# Mutating an antibody Fv against a Spartinivicinus Hpt domain-containing protein

Target sequence: MIESHVDLDAILELKAVMEDEFAMLVETFMRDSSMRIEGMASAIAESDAYRLRELAHSMKGSCFNMGIMPLGNMCLTLEEKGKKGDIRGTETVLADIEQEYKLVEGFLKSTIN

Starting Fv: VH: DVQLQESGPGLVKPSQSLSLTCTVTGYSNPSLYFLNWIRQFPGNKLEWMGYILADGDTDYNPSLKSRISITRDTSKNQFFLQLNSVTTEDTATYYCAILNDAVDYWGQGTLVTVSA VL: DIVLTQSPTIMSVSPGEKVTLTCSASSSISTDDLYWYQQKPGSSPKVWIYSTSKLASGVPARFSGSGSGTSYSLTISSMEAEDAASYFCLQDDTDPYTFGGGTKLELK

Co-folded model of the target and the binder:
Amino acid sequence: MIESHVDLDAILELKAVMEDEFAMLVETFMRDSSMRIEGMASAIAESDAYRLRELAHSMKGSCFNMGIMPLGNMCLTLEEKGKKGDIRGTETVLADIEQEYKLVEGFLKSTIN
Amino acid sequence: DVQLQESGPGLVKPSQSLSLTCTVTGYSNPSLYFLNWIRQFPGNKLEWMGYILADGDTDYNPSLKSRISITRDTSKNQFFLQLNSVTTEDTATYYCAILNDAVDYWGQGTLVTVSA
Amino acid sequence: DIVLTQSPTIMSVSPGEKVTLTCSASSSISTDDLYWYQQKPGSSPKVWIYSTSKLASGVPARFSGSGSGTSYSLTISSMEAEDAASYFCLQDDTDPYTFGGGTKLELK
């Protein structure tokens, strides 16, 4: 159920409050998230723990602000691995992020169509 | 609403092990939690003990590394702290916490006294 | 380990006075990774300020945070009775996470 992936009540309340601006918020979130996921893949491939940390931190913040807690916690996991400088196993966490993001993205698109 | 509650014995003898449970409610997928253990000594000093990440990976304060273990049972929404070979200096209030920047969730804390 | 030093340990302030609490770090930390916590007796800590200057939800506008590098501060523009509490800084820039020793803010 989508409720295990997003705070549905928080998102629907945000949609009601923002009205016409909600679509812009969602489109910005999706564009930024896609760019950050690609950047995190590049950072992992280059063994760039600092860049991985920075991108994961930014995406975590965006997720938490929108009530998207599971995806935000996966980003927090990558952020912590980047802080430690140990990027082993981060490919697996990123794959989980990509899978979770596709589910969240599909839901968010449904809220603006 | 996410809520955390610590439980376990309030009194432990020196050289024994301290074992605490954190039960998380109000979230349907606990395997995605990032859970910290933090303790507060009688003089109010706070110490981060360690965490367990959403993927199950752990990291511990180096001061505790040989004595600490953090584990979880995702089927019961529970996280566990074990601290071995305790002394009276391990007397503290123990908290579990989910640290999410602007919004943290902390348990109410449980006092553990280490005394002969 | 990054050591966070808070001084003074206790501060007594009259209602309406401006309060500045300080937190000094032993090495430079990112402004994204510096937090302030408020704790009242009998309660767990509560995040009060995150990312150096951002107020947590429900925190009164009289609070502000600032700083960079190794020097950080929490300011209350006008002390109120409900602000009497202990305040701790925390960094999560470098493991292990470390807290400052705290400043107990008392109403005079």

The site on this Hpt domain-containing protein was helical. It combined hydrophobic residues (F64, M69, M74, L76) with polar N73 and T77 and a charged stretch around E80, K81, K83 and K84.

Binder residues are labelled HC (heavy chain) or LC (light chain) and numbered sequentially along each chain; unlabelled residues belong to the target. All structures and outcomes here came from a structural model, so they are plausible predictions that remain untested.

## 1. HC L32G and LC D33E

HC L32 lay against P70 and M74, its backbone hydrogen-bonded to N73. LC D33 formed salt bridges with R53 and K83. The double mutation was predicted to leave binding about unchanged, and the starting design remained the incumbent.

Glycine kept only glancing contacts, while the glutamate retained K83 but lost R53, suggesting that the lost interactions were dispensable.

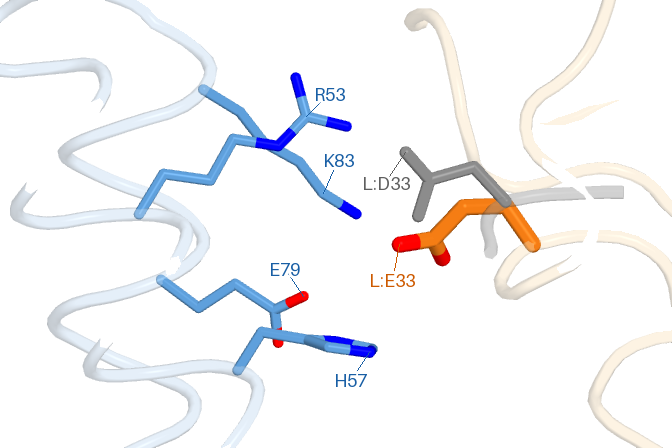
LC D33E beside R53, H57, E79 and K83, with the old side chain gray, the new one orange and target residues blue. Here and below, any dashes link polar atoms that lie close in one sampled model; the discussion ignores those that don't recur across predictions.

## 2. HC L53W

HC L53 rested on T77 and E80. Tryptophan here was predicted to impair binding severely.

The mutant could not be placed reliably on the target. The indole may have been too large for the space leucine occupied.

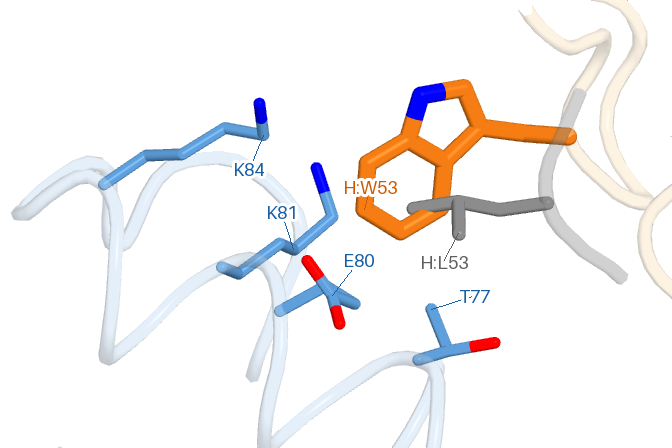
HC L53W with T77, E80, K81 and K84.

## 3. HC F34V and HC N100D

HC F34 touched L76 and E80, and HC N100 sat against F64 and M69. Together, the mutations were expected to enhance affinity, and this mutant became the incumbent.

Valine kept L76 and added a backbone hydrogen bond to N73, while aspartate preserved the asparagine's packing. Hydrogen bonds also appeared from the HC A54 backbone to T77 and from LC D32 to H57. The smaller valine may have let the loops settle closer, though neither mutation was tested alone.

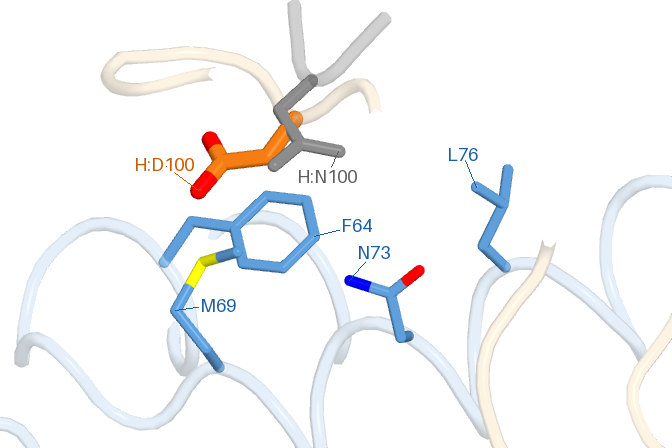
HC N100D among F64, M69, N73 and L76.

## 4. HC V34Y

Tyrosine replaced the valine that contacted L76 and bonded through its backbone to N73. The calculation disfavored the change.

L76 contact survived, but the N73 bond disappeared, as did the bond from LC D32 to H57. An aromatic ring probably crowded this spot.

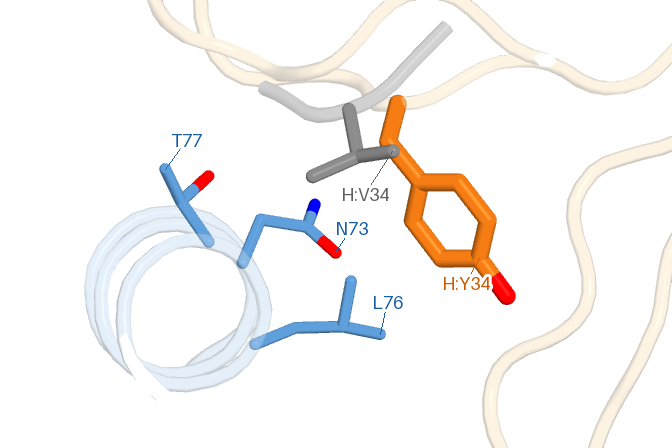
HC V34Y next to N73, L76 and T77.

## 5. HC A54N and LC Y50W

HC A54 made a backbone hydrogen bond to T77, and the framework residue LC Y50 only grazed N65. This pair was predicted to strengthen binding, and both mutations were carried forward.

Asparagine added M74 packing and a side-chain hydrogen bond to T77, while tryptophan settled against N65. Elsewhere, HC D100 bonded to N73, and HC V103 reached M69 as HC Y27 left it. Either larger side chain could have helped by filling unused space.

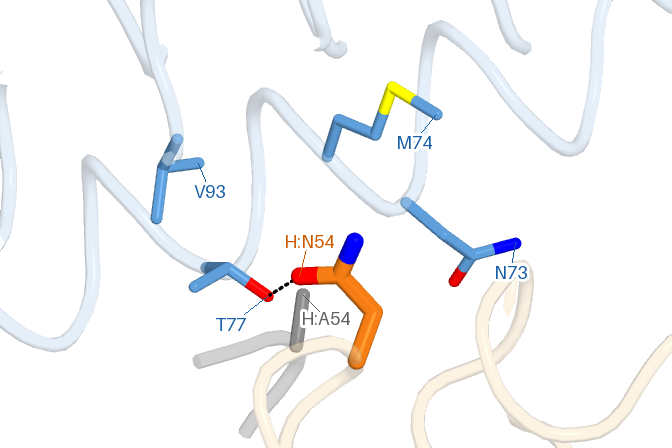
HC A54N with N73, M74, T77 and V93.

## 6. LC Y97K

LC Y97 both leaned on E80 and hydrogen-bonded to it. Switching to lysine was expected to reduce affinity.

Lysine formed a salt bridge with E80 but also came near the positive K83, and HC N54 lost its M74 packing and backbone bond to T77. Repulsion and loss of the ring likely outweighed the new ion pair.

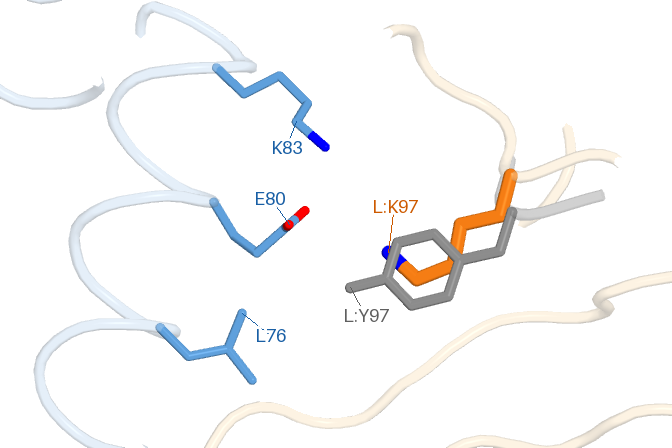
LC Y97K alongside L76, E80 and K83.

## 7. HC D100P and LC Y97W

HC D100 contacted F64 and M69 and hydrogen-bonded to N73, while LC Y97 bonded to E80. Replacing both was predicted to be damaging.

Proline merely brushed F64, and tryptophan covered L76 and E80 without the hydrogen bond. Either lost polar contact could have mattered, as could proline's constraint on the loop.

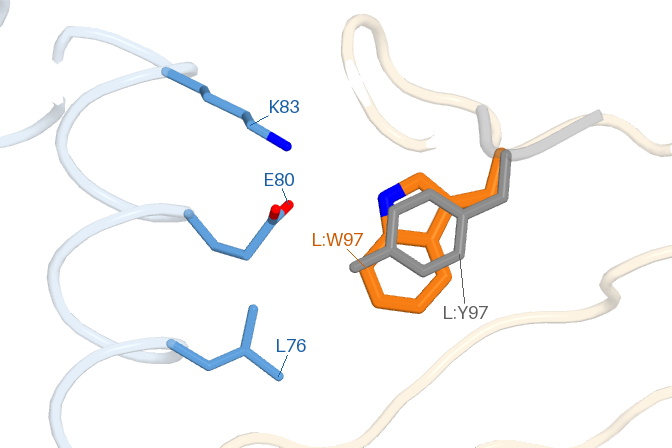
LC Y97W near L76, E80 and K83.

## 8. HC L53G and LC D92E

HC L53 packed against T77 and E80, and the LC D92 backbone bonded to K83. The mutant was strongly disfavored by the calculation.

Glutamate preserved the backbone bond, but glycine hardly reached T77. Hydrogen bonds from HC Y51 to E80 and from the LC D93 backbone to R53 also vanished. A cavity left by leucine seemed the likelier cause, although the mutations were not separated.

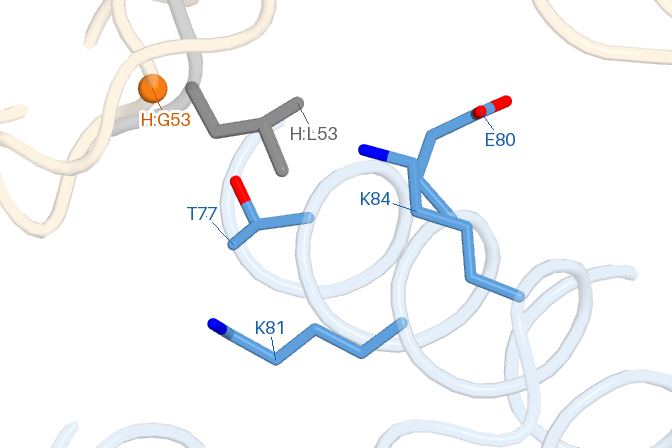
HC L53G with T77, E80, K81 and K84.

## 9. HC D100W and HC V103F

Both original residues touched M69, and HC D100 also engaged F64 and N73. The two aromatic replacements were predicted to weaken binding.

Tryptophan kept the aspartate's partners, but phenylalanine found no stable contact. HC N54 lost its M74 packing and backbone bond to T77, so the added bulk may have shifted the neighboring loops.

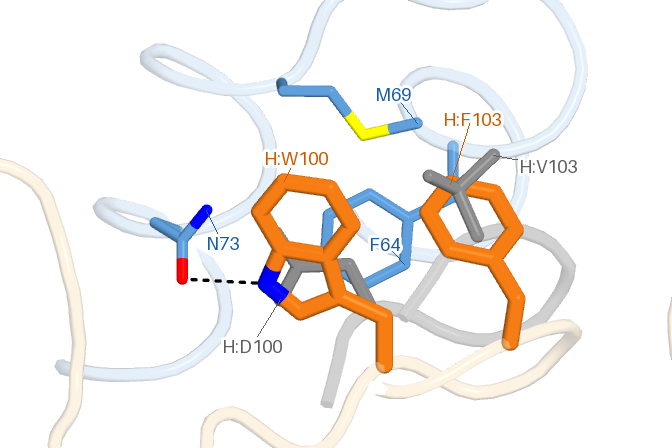
HC D100W and HC V103F beside F64, M69 and N73.

## 10. HC N54I

HC N54 touched M74 and hydrogen-bonded to T77 through both backbone and side chain. Isoleucine was predicted to improve binding greatly, making this mutant the incumbent.

It packed across N73, M74 and T77 and kept the backbone bond. HC Y33 gained contact with M69, and the HC V34 backbone bonded to N73. A snug nonpolar fit was apparently worth more than the side-chain hydrogen bond, which had to compete with water.

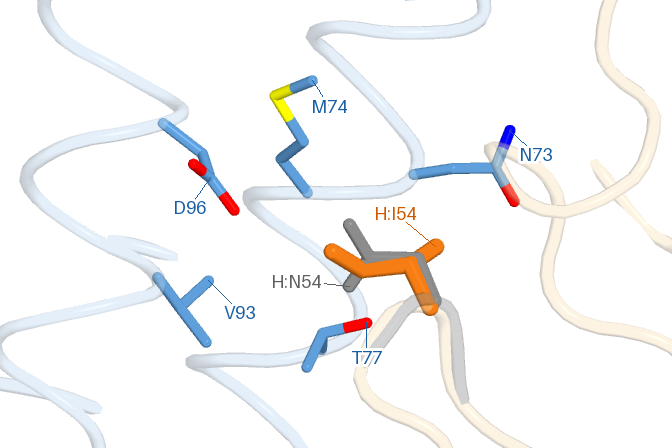
HC N54I among N73, M74, T77, V93 and D96.

## 11. HC D100N and LC S30D

HC D100 still engaged F64, M69 and N73, whereas LC S30 had no lasting partner. The mutations were predicted to be tolerated without clear gain, so the incumbent stayed.

Asparagine kept F64 and the N73 bond but lost M69, and LC D30 remained unengaged. Charge at HC position 100 thus seemed unnecessary, hinting that HC F34V had mattered more in mutant 3.

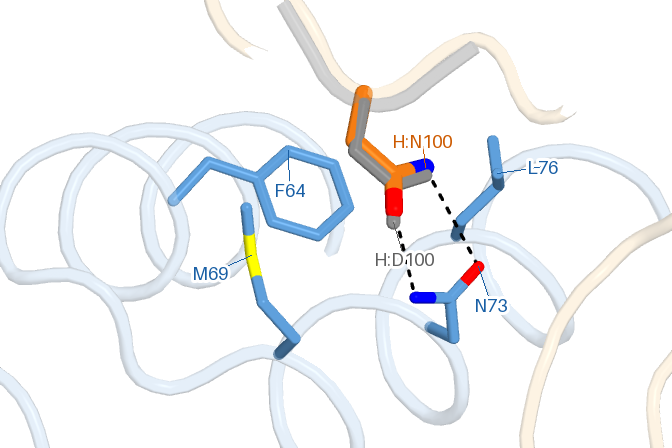
HC D100N with F64, M69, N73 and L76.

## 12. HC I54L and HC D100N

HC I54 spanned N73, M74 and T77, while HC D100 met F64, M69 and N73. Affinity was expected to be reduced by this combination.

Asparagine retained its predecessor's contacts. Leucine kept the backbone bond to T77 but stopped packing against it, and HC Y33 lost M69, P70 and N73. Since HC D100N had just been tolerated, the loss of isoleucine's β-branched shape was the more probable cause.

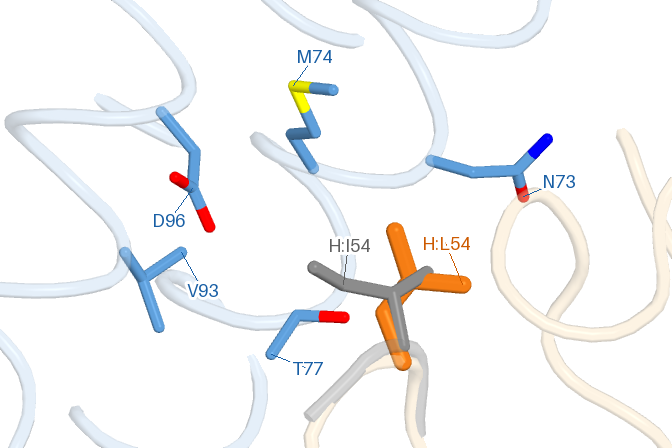
HC I54L near N73, M74, T77, V93 and D96.

## 13. HC S28Y and LC D32Y

HC S28 skimmed S4, and LC D32 lay against H57 and hydrogen-bonded to it. Introducing two tyrosines was predicted to impair binding.

HC Y28 made no persistent contact, LC Y32 touched H57 without the bond, and HC Y33 lost P70 and N73. Either the missing bond or the disturbed heavy-chain loop could have been responsible.

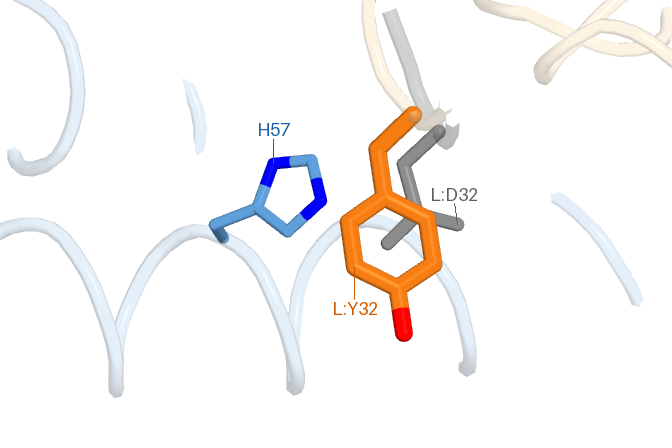
LC D32Y next to H57.

## 14. HC V34L

HC V34 sat against L76 with its backbone bonded to N73. Leucine, just one carbon larger, was predicted to be highly damaging.

It still touched L76, but the N73 bond was lost, along with HC Y33's packing on M69, P70 and N73. A new salt bridge from HC D100 to K60 evidently did not compensate. Like phenylalanine and tyrosine, leucine probably held the backbone too far from the helix.

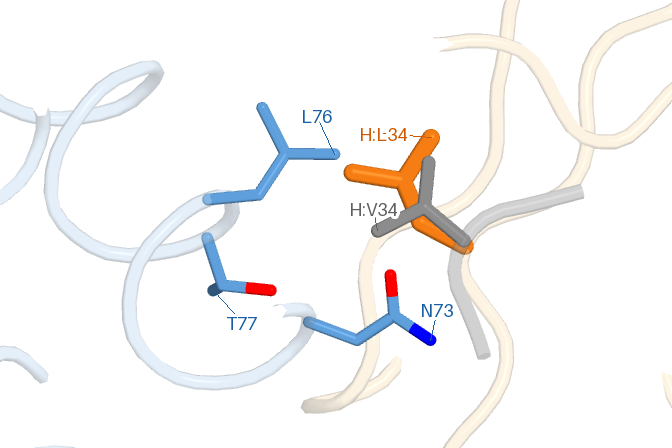
HC V34L beside N73, L76 and T77.

## 15. HC L53H and HC D55E

HC L53 covered T77 and E80, while HC D55 paired with K81 and touched V93. These mutations were expected to reduce affinity sharply.

No reliable binding arrangement emerged, so contacts could not explain the result. The earlier HC L53 mutants cast suspicion on histidine, but the longer acid may have contributed.

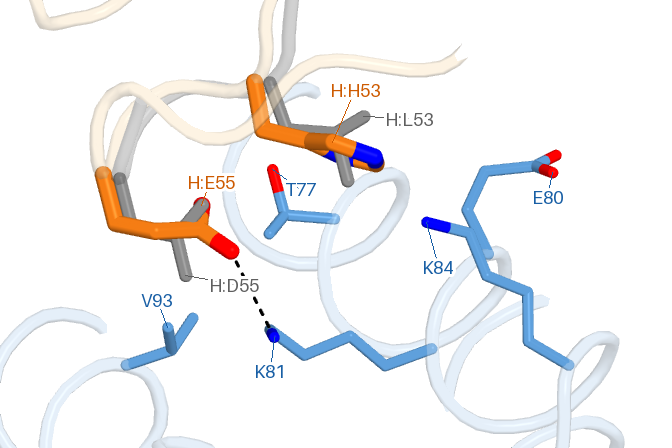
HC L53H and HC D55E with T77, E80, K81, K84 and V93.

## The final design and what the target wanted

The best design was mutant 10: VH: DVQLQESGPGLVKPSQSLSLTCTVTGYSNPSLYVLNWIRQFPGNKLEWMGYILIDGDTDYNPSLKSRISITRDTSKNQFFLQLNSVTTEDTATYYCAILDDAVDYWGQGTLVTVSA VL: DIVLTQSPTIMSVSPGEKVTLTCSASSSISTDDLYWYQQKPGSSPKVWIWSTSKLASGVPARFSGSGSGTSYSLTISSMEAEDAASYFCLQDDTDPYTFGGGTKLELK

It carried HC F34V, HC A54I (by way of asparagine), HC N100D and LC Y50W. Its interface was modelled with confidence, and it was predicted to bind far better than the starting Fv.

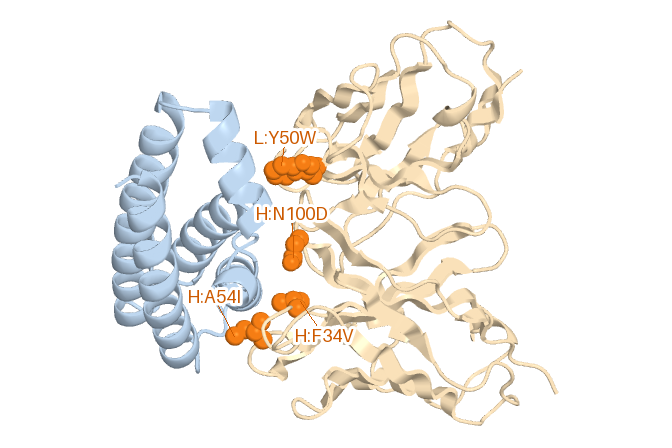
The final complex, with the target pale blue, the binder pale orange and side chains that differ from the start as orange spheres.

The predictions favored closely fitted aliphatic side chains along the target's N73 to E80 stretch: small HC V34 against L76, HC L53 over T77 and E80, and β-branched HC I54 across N73, M74 and T77. Around them, the preferred designs kept hydrogen bonds from HC Y51 and LC Y97 to E80, from LC D32 to H57, and from aspartate or asparagine at HC position 100 to N73. Binder aspartates also paired with R53, K81, K83 and K84, though their individual value was not isolated.

The calculations argued against anything larger than valine at HC position 34, replacing HC L53, adding aromatic bulk at HC positions 100 and 103 together, or placing lysine at LC position 97, near K83. Hydrophobicity alone was a poor guide, since the predictions depended on side-chain size and branching.